Engineer: The target is a ParD family antitoxin from a type II toxin-antitoxin system of Acetobacteraceae.

Its sequence is: MSKGKDTPRLARYEVGIDSYRAARILIDKHGAEAAATANRRMQELVDLGDQDGATTWADILFAIGEIQRGPRPGDAWN

The starting minibinder, 86 residues long, is: SRELLRNIKKSIKRLRKLLAKVEAGEGDIEENRQAFFAEKIAYVVMLDQAMPSADEMSEETLEEVEEKLEEIKELEEETQEALEAQ

Co-folded model of the target and the binder:
Amino acid sequence: MSKGKDTPRLARYEVGIDSYRAARILIDKHGAEAAATANRRMQELVDLGDQDGATTWADILFAIGEIQRGPRPGDAWN
Amino acid sequence: SRELLRNIKKSIKRLRKLLAKVEAGEGDIEENRQAFFAEKIAYVVMLDQAMPSADEMSEETLEEVEEKLEEIKELEEETQEALEAQ
Repeated sequence: MSKGKDTPRLARYEVGIDSYRAARILIDKHGAEAAATANRRMQELVDLGDQDGATTWADILFAIGEIQRGPRPGDAWN
Repeated sequence: SRELLRNIKKSIKRLRKLLAKVEAGEGDIEENRQAFFAEKIAYVVMLDQAMPSADEMSEETLEEVEEKLEEIKELEEETQEALEAQ
């Protein structure tokens, strides 16, 4: 269906299924504050030098944004 | 979107300085690696912020944001290669 559509204007950042599951949990628990919560946890781990932890929370933050924006045109949302 | 574009430009400036520093073999290697990691995280945040802002941007501004974010990706790839070569 999306074949031949415009190339996405912004780079694609792919996150895994676990990140989407965690994002859903945070959205269910925190509502509108989910992204701010994930961002705060991510920043704390950057400050501590915990690269794996900070990356995990950056992925969760991005997944929250994807869920709240909905599918982009051309995405296979299932 | 003016704040987003400002942050993107600041990140580009920091990455250019970091790349030059790494290529010259200057600075502490762990500090350079941490600075690079922090810039990789900042890119994800800025990309996330740009996506909903696209509906609020003029085509000209969106094009500039798109170009600048691509520049960050290129600088990050070069910096990664430089760090791995050390």

Where is the site?

Analyst: It spans a helical surface from Ala35 to Arg69 of the target, plus loop residues between Pro8 and Tyr13. Every structure and outcome here is a model's prediction, untested by experiment.

Engineer: The binder's Asp48, in helix 2, touches target Phe62 and makes a salt bridge and backbone hydrogen bond with target Arg69. Is valine in its place tolerated without loss of affinity?

Analyst: Yes, and predicted affinity even improves, making this the current lead. The binder shifts, setting Val48 against target Leu61 and Phe62, which probably suit a nonpolar neighbour. Binder Met51 gains target Gly65 and Glu66, though some contacts elsewhere go.

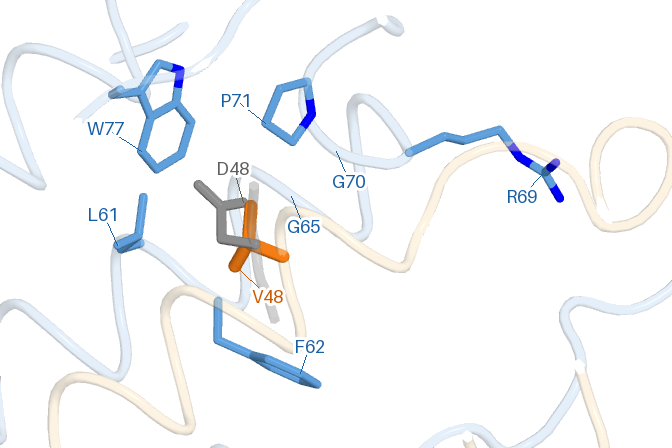
Valine (orange) in place of Asp48 (gray), with target residues including Leu61, Phe62 and Arg69 in blue. Throughout, dashed lines are the polar contacts of just the one model drawn; the text counts only contacts that most of the models share.

Engineer: Binder Ala50 grazes target Leu10, and Glu56 has no lasting contact. With glutamate in place of Ala50 and asparagine in place of Glu56, is binding tightened or loosened?

Analyst: Greatly loosened, by the look of the prediction. No reliable bound arrangement emerges. A charge beside Leu10 may be unwelcome, but neither swap is isolated.

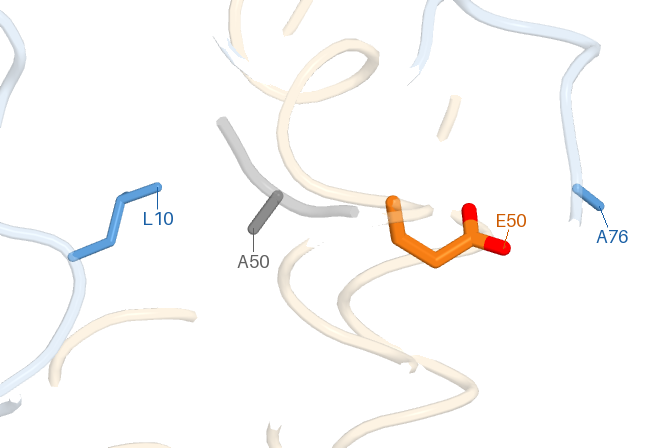
Glutamate in place of Ala50, overlaid on the earlier pose, with target Leu10 and Ala76.

Engineer: Binder Val48 touches target Leu61 and Phe62, while Glu70, in helix 3, brushes target Arg12. How do you rate threonine in place of Val48 with tryptophan in place of Glu70?

Analyst: Strongly negative for predicted affinity. Thr48 keeps both neighbours and Trp70 rests against Arg12, so the contacts don't explain it. Burying a hydroxyl could be costly, as could the tryptophan's bulk.

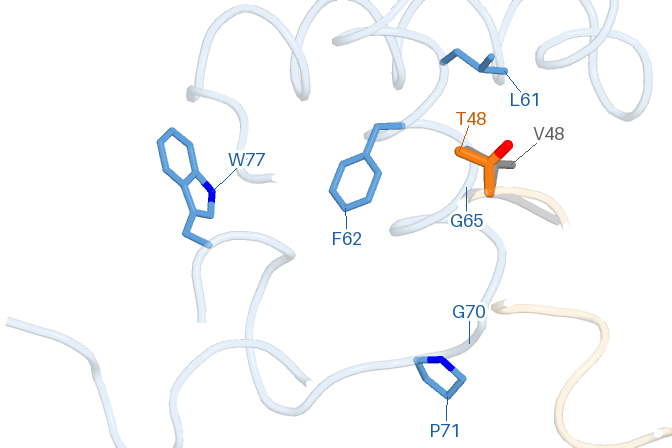
Threonine in place of Val48, with target Leu61 and Phe62.

Engineer: Binder Met51 lies against target Phe62, Gly65, Glu66 and Arg69. Does isoleucine in its place enhance affinity over the current lead?

Analyst: No, computed affinity is sharply diminished. The binder shifts, and Ile51 touches only target Leu10 and Phe62. A shorter, branched chain probably cannot match methionine's reach along the target helix.

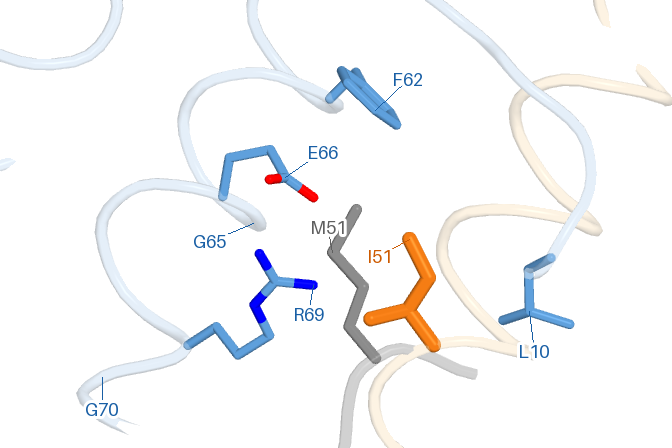
Isoleucine in place of Met51, with target Leu10, Phe62 and Arg69.

Engineer: Binder Val44, in helix 2, sits against target Tyr13 and Ala58. With arginine in its place, does the binder hold on any differently?

Analyst: Yes, it is predicted to lose much of its hold. It has no dependable placement, which suggests that a long, charged chain fits this spot poorly.

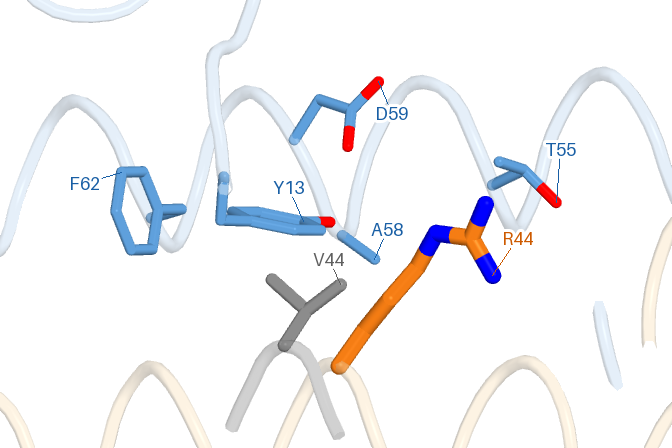
Arginine in place of Val44, with target Tyr13, Ala58 and Asp59.

Engineer: Does binding get worse or better with lysine in place of the binder's Glu70, which just reaches target Arg12?

Analyst: Worse, the model suggests. Lys70 finds no stable partner, and binder Leu69 leaves target Leu10. Repulsion between lysine and Arg12 is a plausible cause.

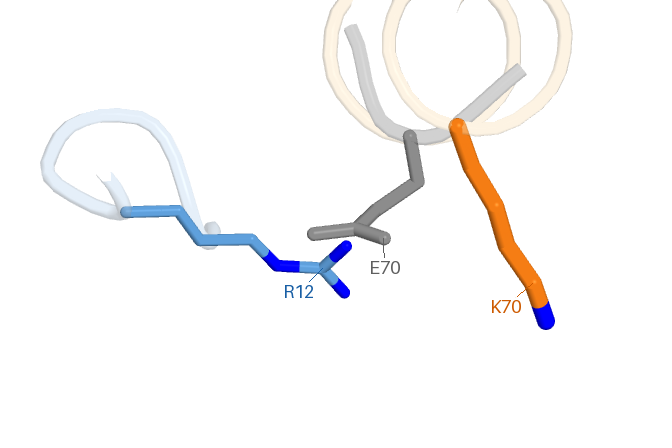
Lysine in place of Glu70, with target Arg12.

Engineer: Binder Phe37, in helix 2, covers target Gln51 and Ala54, and Leu69, in helix 3, meets target Leu10. Is isoleucine in place of each tolerated?

Analyst: No, much of the predicted affinity is lost. The model cannot place this mutant with confidence. Losing the broad aromatic ring may matter, though either swap could be responsible.

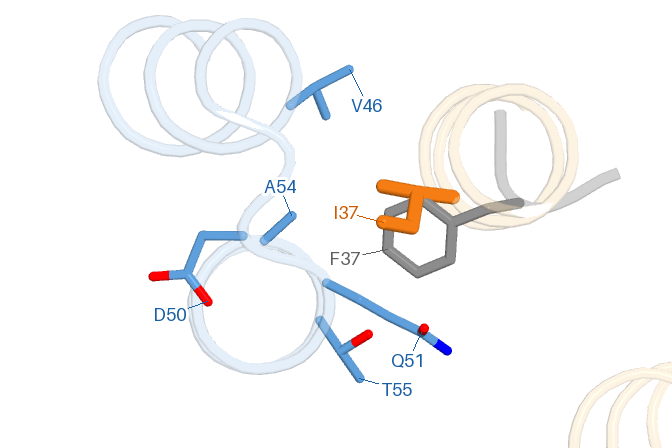
Isoleucine in place of Phe37, with target Gln51 and Ala54.

Engineer: Binder Arg33 has no regular partner, while Met51 touches target Phe62, Gly65, Glu66 and Arg69. Do histidine in place of Arg33 and aspartate in place of Met51 tighten or loosen binding?

Analyst: They loosen it greatly in the model. His33 stays unengaged and the binder shifts. Asp51 forms salt bridges with target Arg69 and Arg72 but loses methionine's other neighbours. Charge pairing seemingly cannot replace that packing, although His33 may contribute.

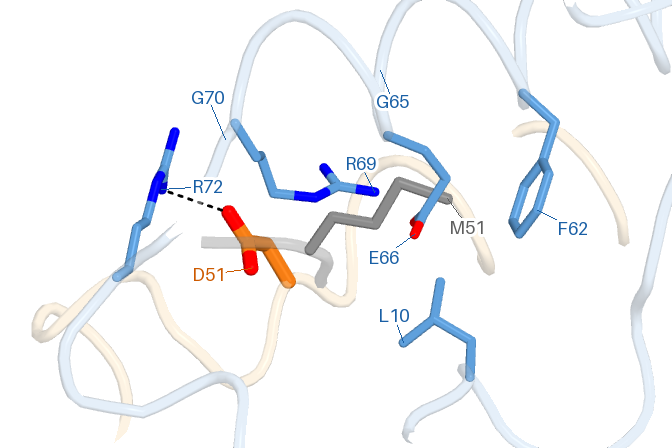
Aspartate in place of Met51, with target Phe62, Arg69 and Arg72.

Engineer: Rate valine in place of Phe37, which covers target Gln51 and Ala54, together with asparagine in place of the binder's unengaged Glu56.

Analyst: Very negative for expected affinity. No convincing complex forms. Valine may be too small to replace the ring, but Asn56 is not assessed alone.

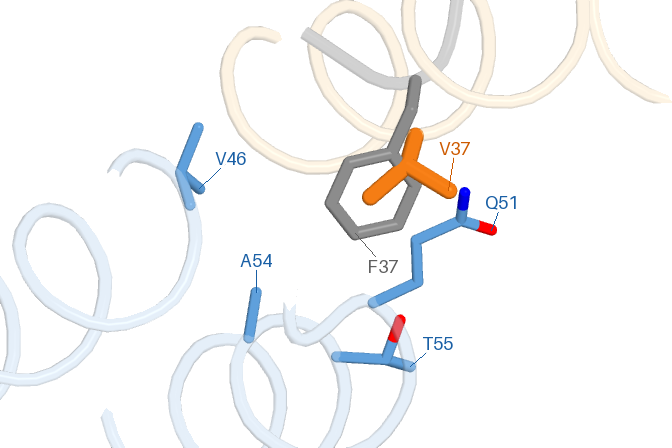
Valine in place of Phe37, with target Val46, Gln51 and Ala54.

Engineer: Binder Val44 meets target Tyr13 and Ala58, and Val48 meets target Leu61 and Phe62. Do leucine in place of Val44 and tryptophan in place of Val48 enhance affinity?

Analyst: No, modelled affinity is greatly diminished. The binder's position becomes uncertain. Both side chains grow, so crowding at one or both is likely.

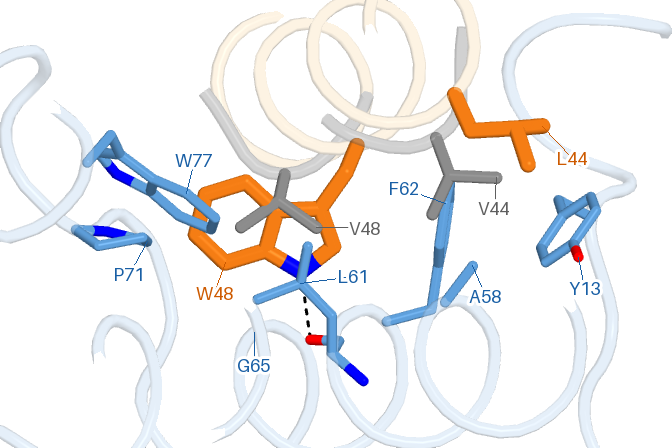
Tryptophan in place of Val48 and leucine in place of Val44, with target Tyr13, Ala58, Leu61 and Phe62.

Engineer: In the current lead, Pro52 has no lasting contact, and Glu66, in helix 3, lies against target Arg9 and Leu10. With glutamine in place of Pro52 and aspartate in place of Glu66, does the hold change?

Analyst: Yes, this mutant is predicted to hold on better and becomes the current lead. Gln52 grazes target Ala35, and Asp66 keeps Arg9. Binder Lys73 gains target Arg12, while binder Leu69 loses Leu10. Helix 3 may sit better against the loop, but neither swap can take sole credit.

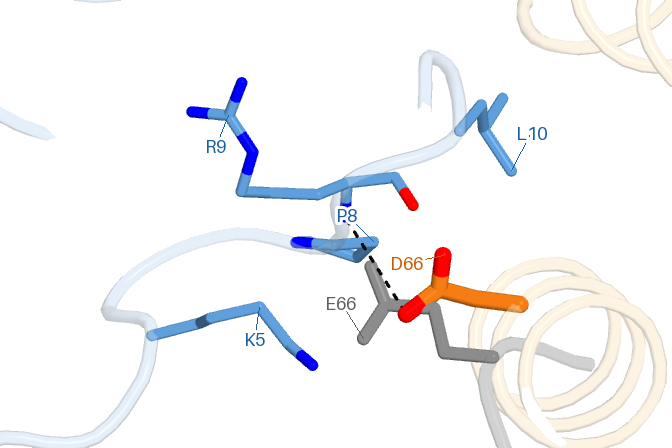
Aspartate in place of binder Glu66, with target Arg9 and Leu10.

Engineer: Binder Phe37 covers target Gln51 and Ala54, and Leu47, also in helix 2, touches target Leu10 and Phe62. Is binding worse or better with glutamine in place of both?

Analyst: Far worse, according to the prediction. No trustworthy pose emerges, probably because polar amides weaken one or both nonpolar patches.

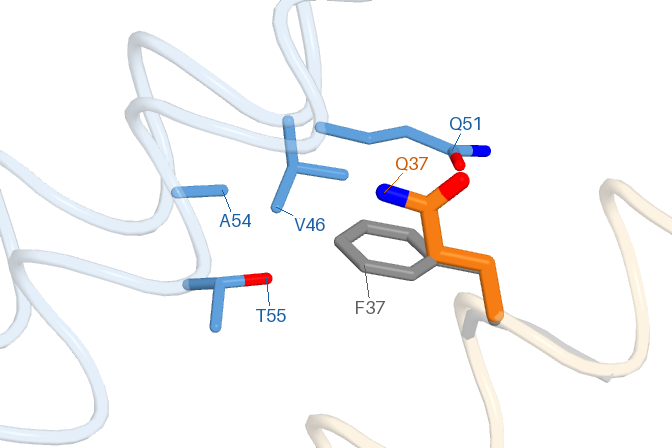
Glutamine in place of Phe37, overlaid on the earlier pose, with target Gln51 and Ala54.

Engineer: Is asparagine in place of Val44, the binder's contact with target Tyr13 and Ala58, tolerated without loss of affinity?

Analyst: No, predicted affinity falls steeply. The binder finds no clear seat. Asparagine is close to valine in size, so polarity or shape is the likelier problem.

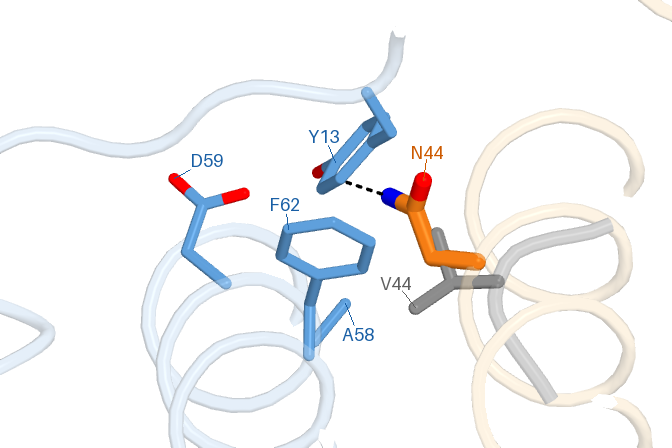
Asparagine in place of Val44, with target Tyr13 and Ala58.

Engineer: With tryptophan in place of Leu47, which bridges target Leu10 and Phe62, is binding tightened or loosened?

Analyst: Much loosened, by the look of the model. Trp47 keeps both and adds target Gly65 and Glu66, but the binder shifts. Its Met51 loses Phe62, and its Glu70 and Lys73 lose target Arg12. The large ring seems to gain contacts at other residues' expense.

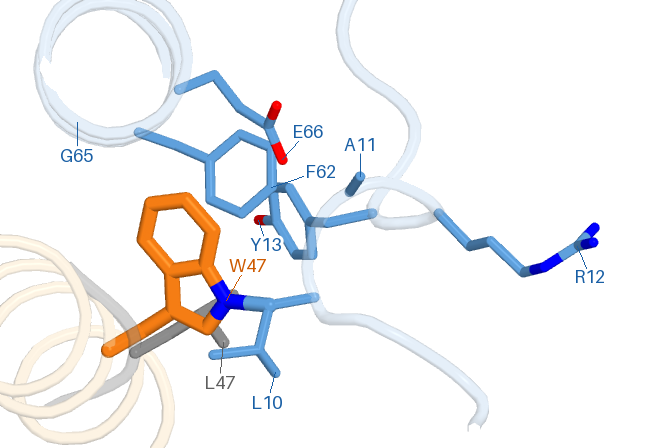
Tryptophan in place of Leu47, with target Leu10, Phe62, Gly65 and Glu66.

Engineer: Binder Phe37 rests on target Gln51 and Ala54, and Ala50 skims target Leu10. Rate arginine in place of Phe37 with isoleucine in place of Ala50.

Analyst: Strongly negative for computed affinity. The complex is left unresolved. Arginine may substitute poorly for the ring, or isoleucine may crowd the target loop.

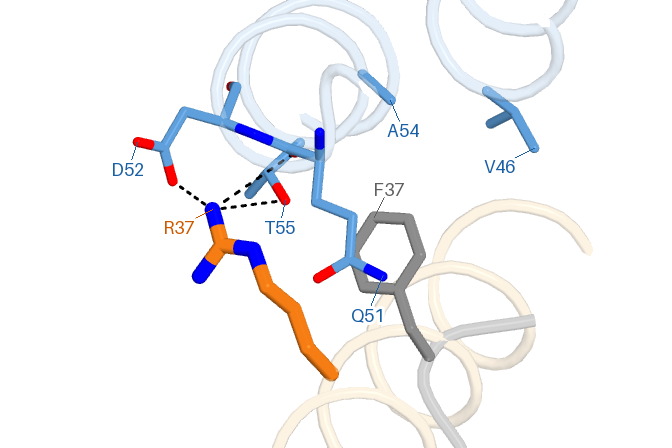
Arginine in place of Phe37, with target Gln51, Asp52 and Ala54.

Engineer: Does serine in place of Val44, beside target Tyr13 and Ala58, enhance affinity over the current lead?

Analyst: No, expected affinity is greatly diminished. There is no reliable docking. Serine is probably too small and polar to cover the surface that valine buries.

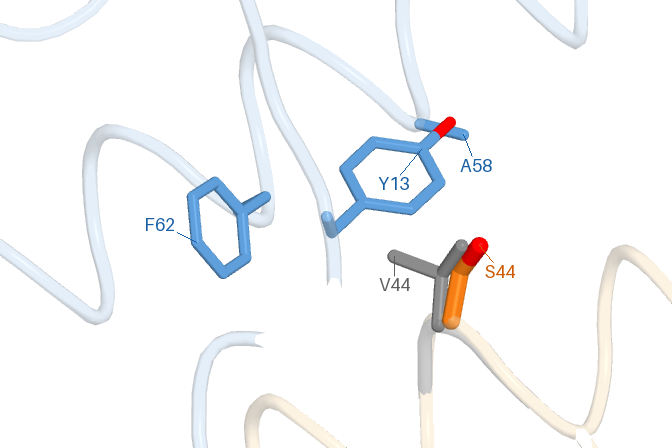
Serine in place of Val44, overlaid on the earlier pose, with target Tyr13, Ala58 and Phe62.

Engineer: Binder Gln34, in helix 2, hydrogen bonds to target Gln51. With asparagine in its place, does the binder hold on any differently?

Analyst: Not really; the predicted hold is about the same, so the current lead stays. Asn34 keeps the bond, suggesting either amide serves. Binder Met51 gains target Leu10, while binder Glu77 loses its salt bridge to target Arg12.

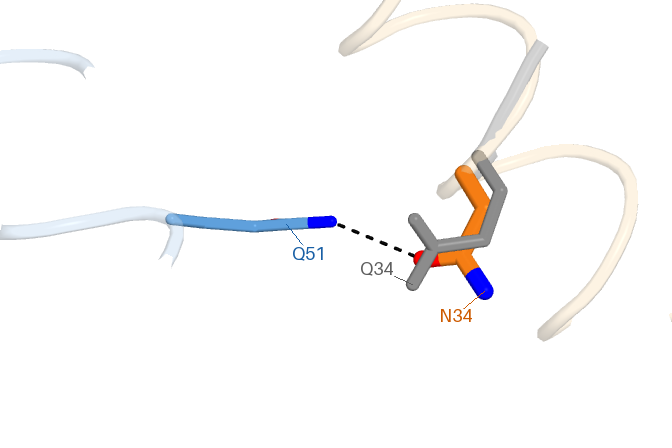
Asparagine in place of Gln34, with target Gln51.

Engineer: Binder Ile41 nestles among target Met42, Val46 and Ala54, and Met51 against target Phe62, Gly65, Glu66 and Arg69. Is binding worse or better with leucine in place of Ile41 and glutamine in place of Met51?

Analyst: Far worse, as modelled. The binder shifts, and Leu41 retains only Met42. The new glutamine hydrogen bonds to target Glu66 and touches Arg69 but misses Phe62 and Gly65. Reduced nonpolar packing at either position could explain it.

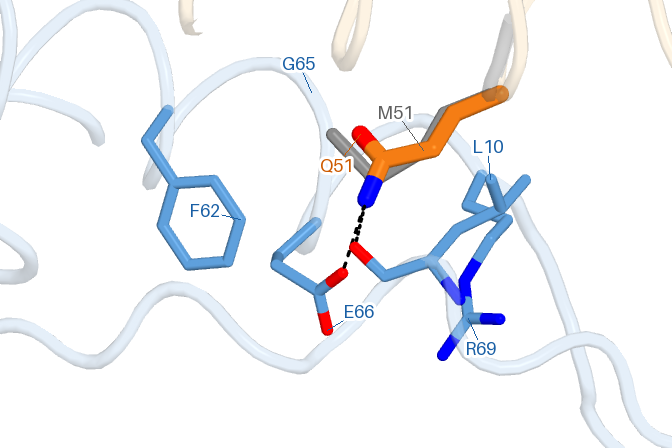
Glutamine in place of Met51, with target Phe62, Glu66 and Arg69.

Engineer: Which design ranks best overall?

Analyst: The one with valine in place of Asp48, glutamine in place of Pro52 and aspartate in place of Glu66. Its predicted binding is far better than the start's, and its interface is modelled with confidence.

Its sequence is: SRELLRNIKKSIKRLRKLLAKVEAGEGDIEENRQAFFAEKIAYVVMLVQAMQSADEMSEETLEEVDEKLEEIKELEEETQEALEAQ

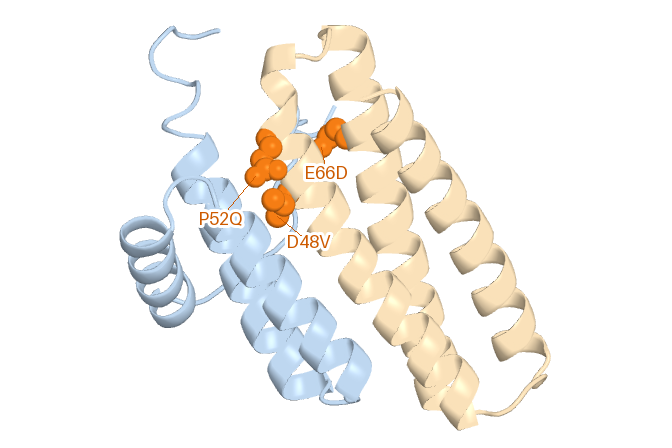
The whole final complex, target pale blue and binder pale orange, with side chains that differ from the start as orange spheres.

Engineer: What does this target want from a binder?

Analyst: The predictions favor a closely fitted nonpolar face on helix 2. Single swaps support valine at binder position 44 against target Tyr13 and Ala58, leucine at 47 against Leu10 and Phe62, valine at 48 against Leu61, and methionine at 51 reaching from Phe62 to Arg69. Binder Phe37 and Ile41 also look worth keeping, though that evidence comes from paired swaps.

Around that face, they favor either amide at binder position 34, and Asp66 together with Gln52. On helix 3, Asp66 meets target Arg9, while Glu70, Lys73 and Glu77 meet target Arg12.

They argue against polar or charged side chains at binder position 44, tryptophan at 47, aspartate at 48, isoleucine at 51 and lysine at 70. Extra contacts or salt bridges seem to be a poor trade when they disturb the nonpolar fit.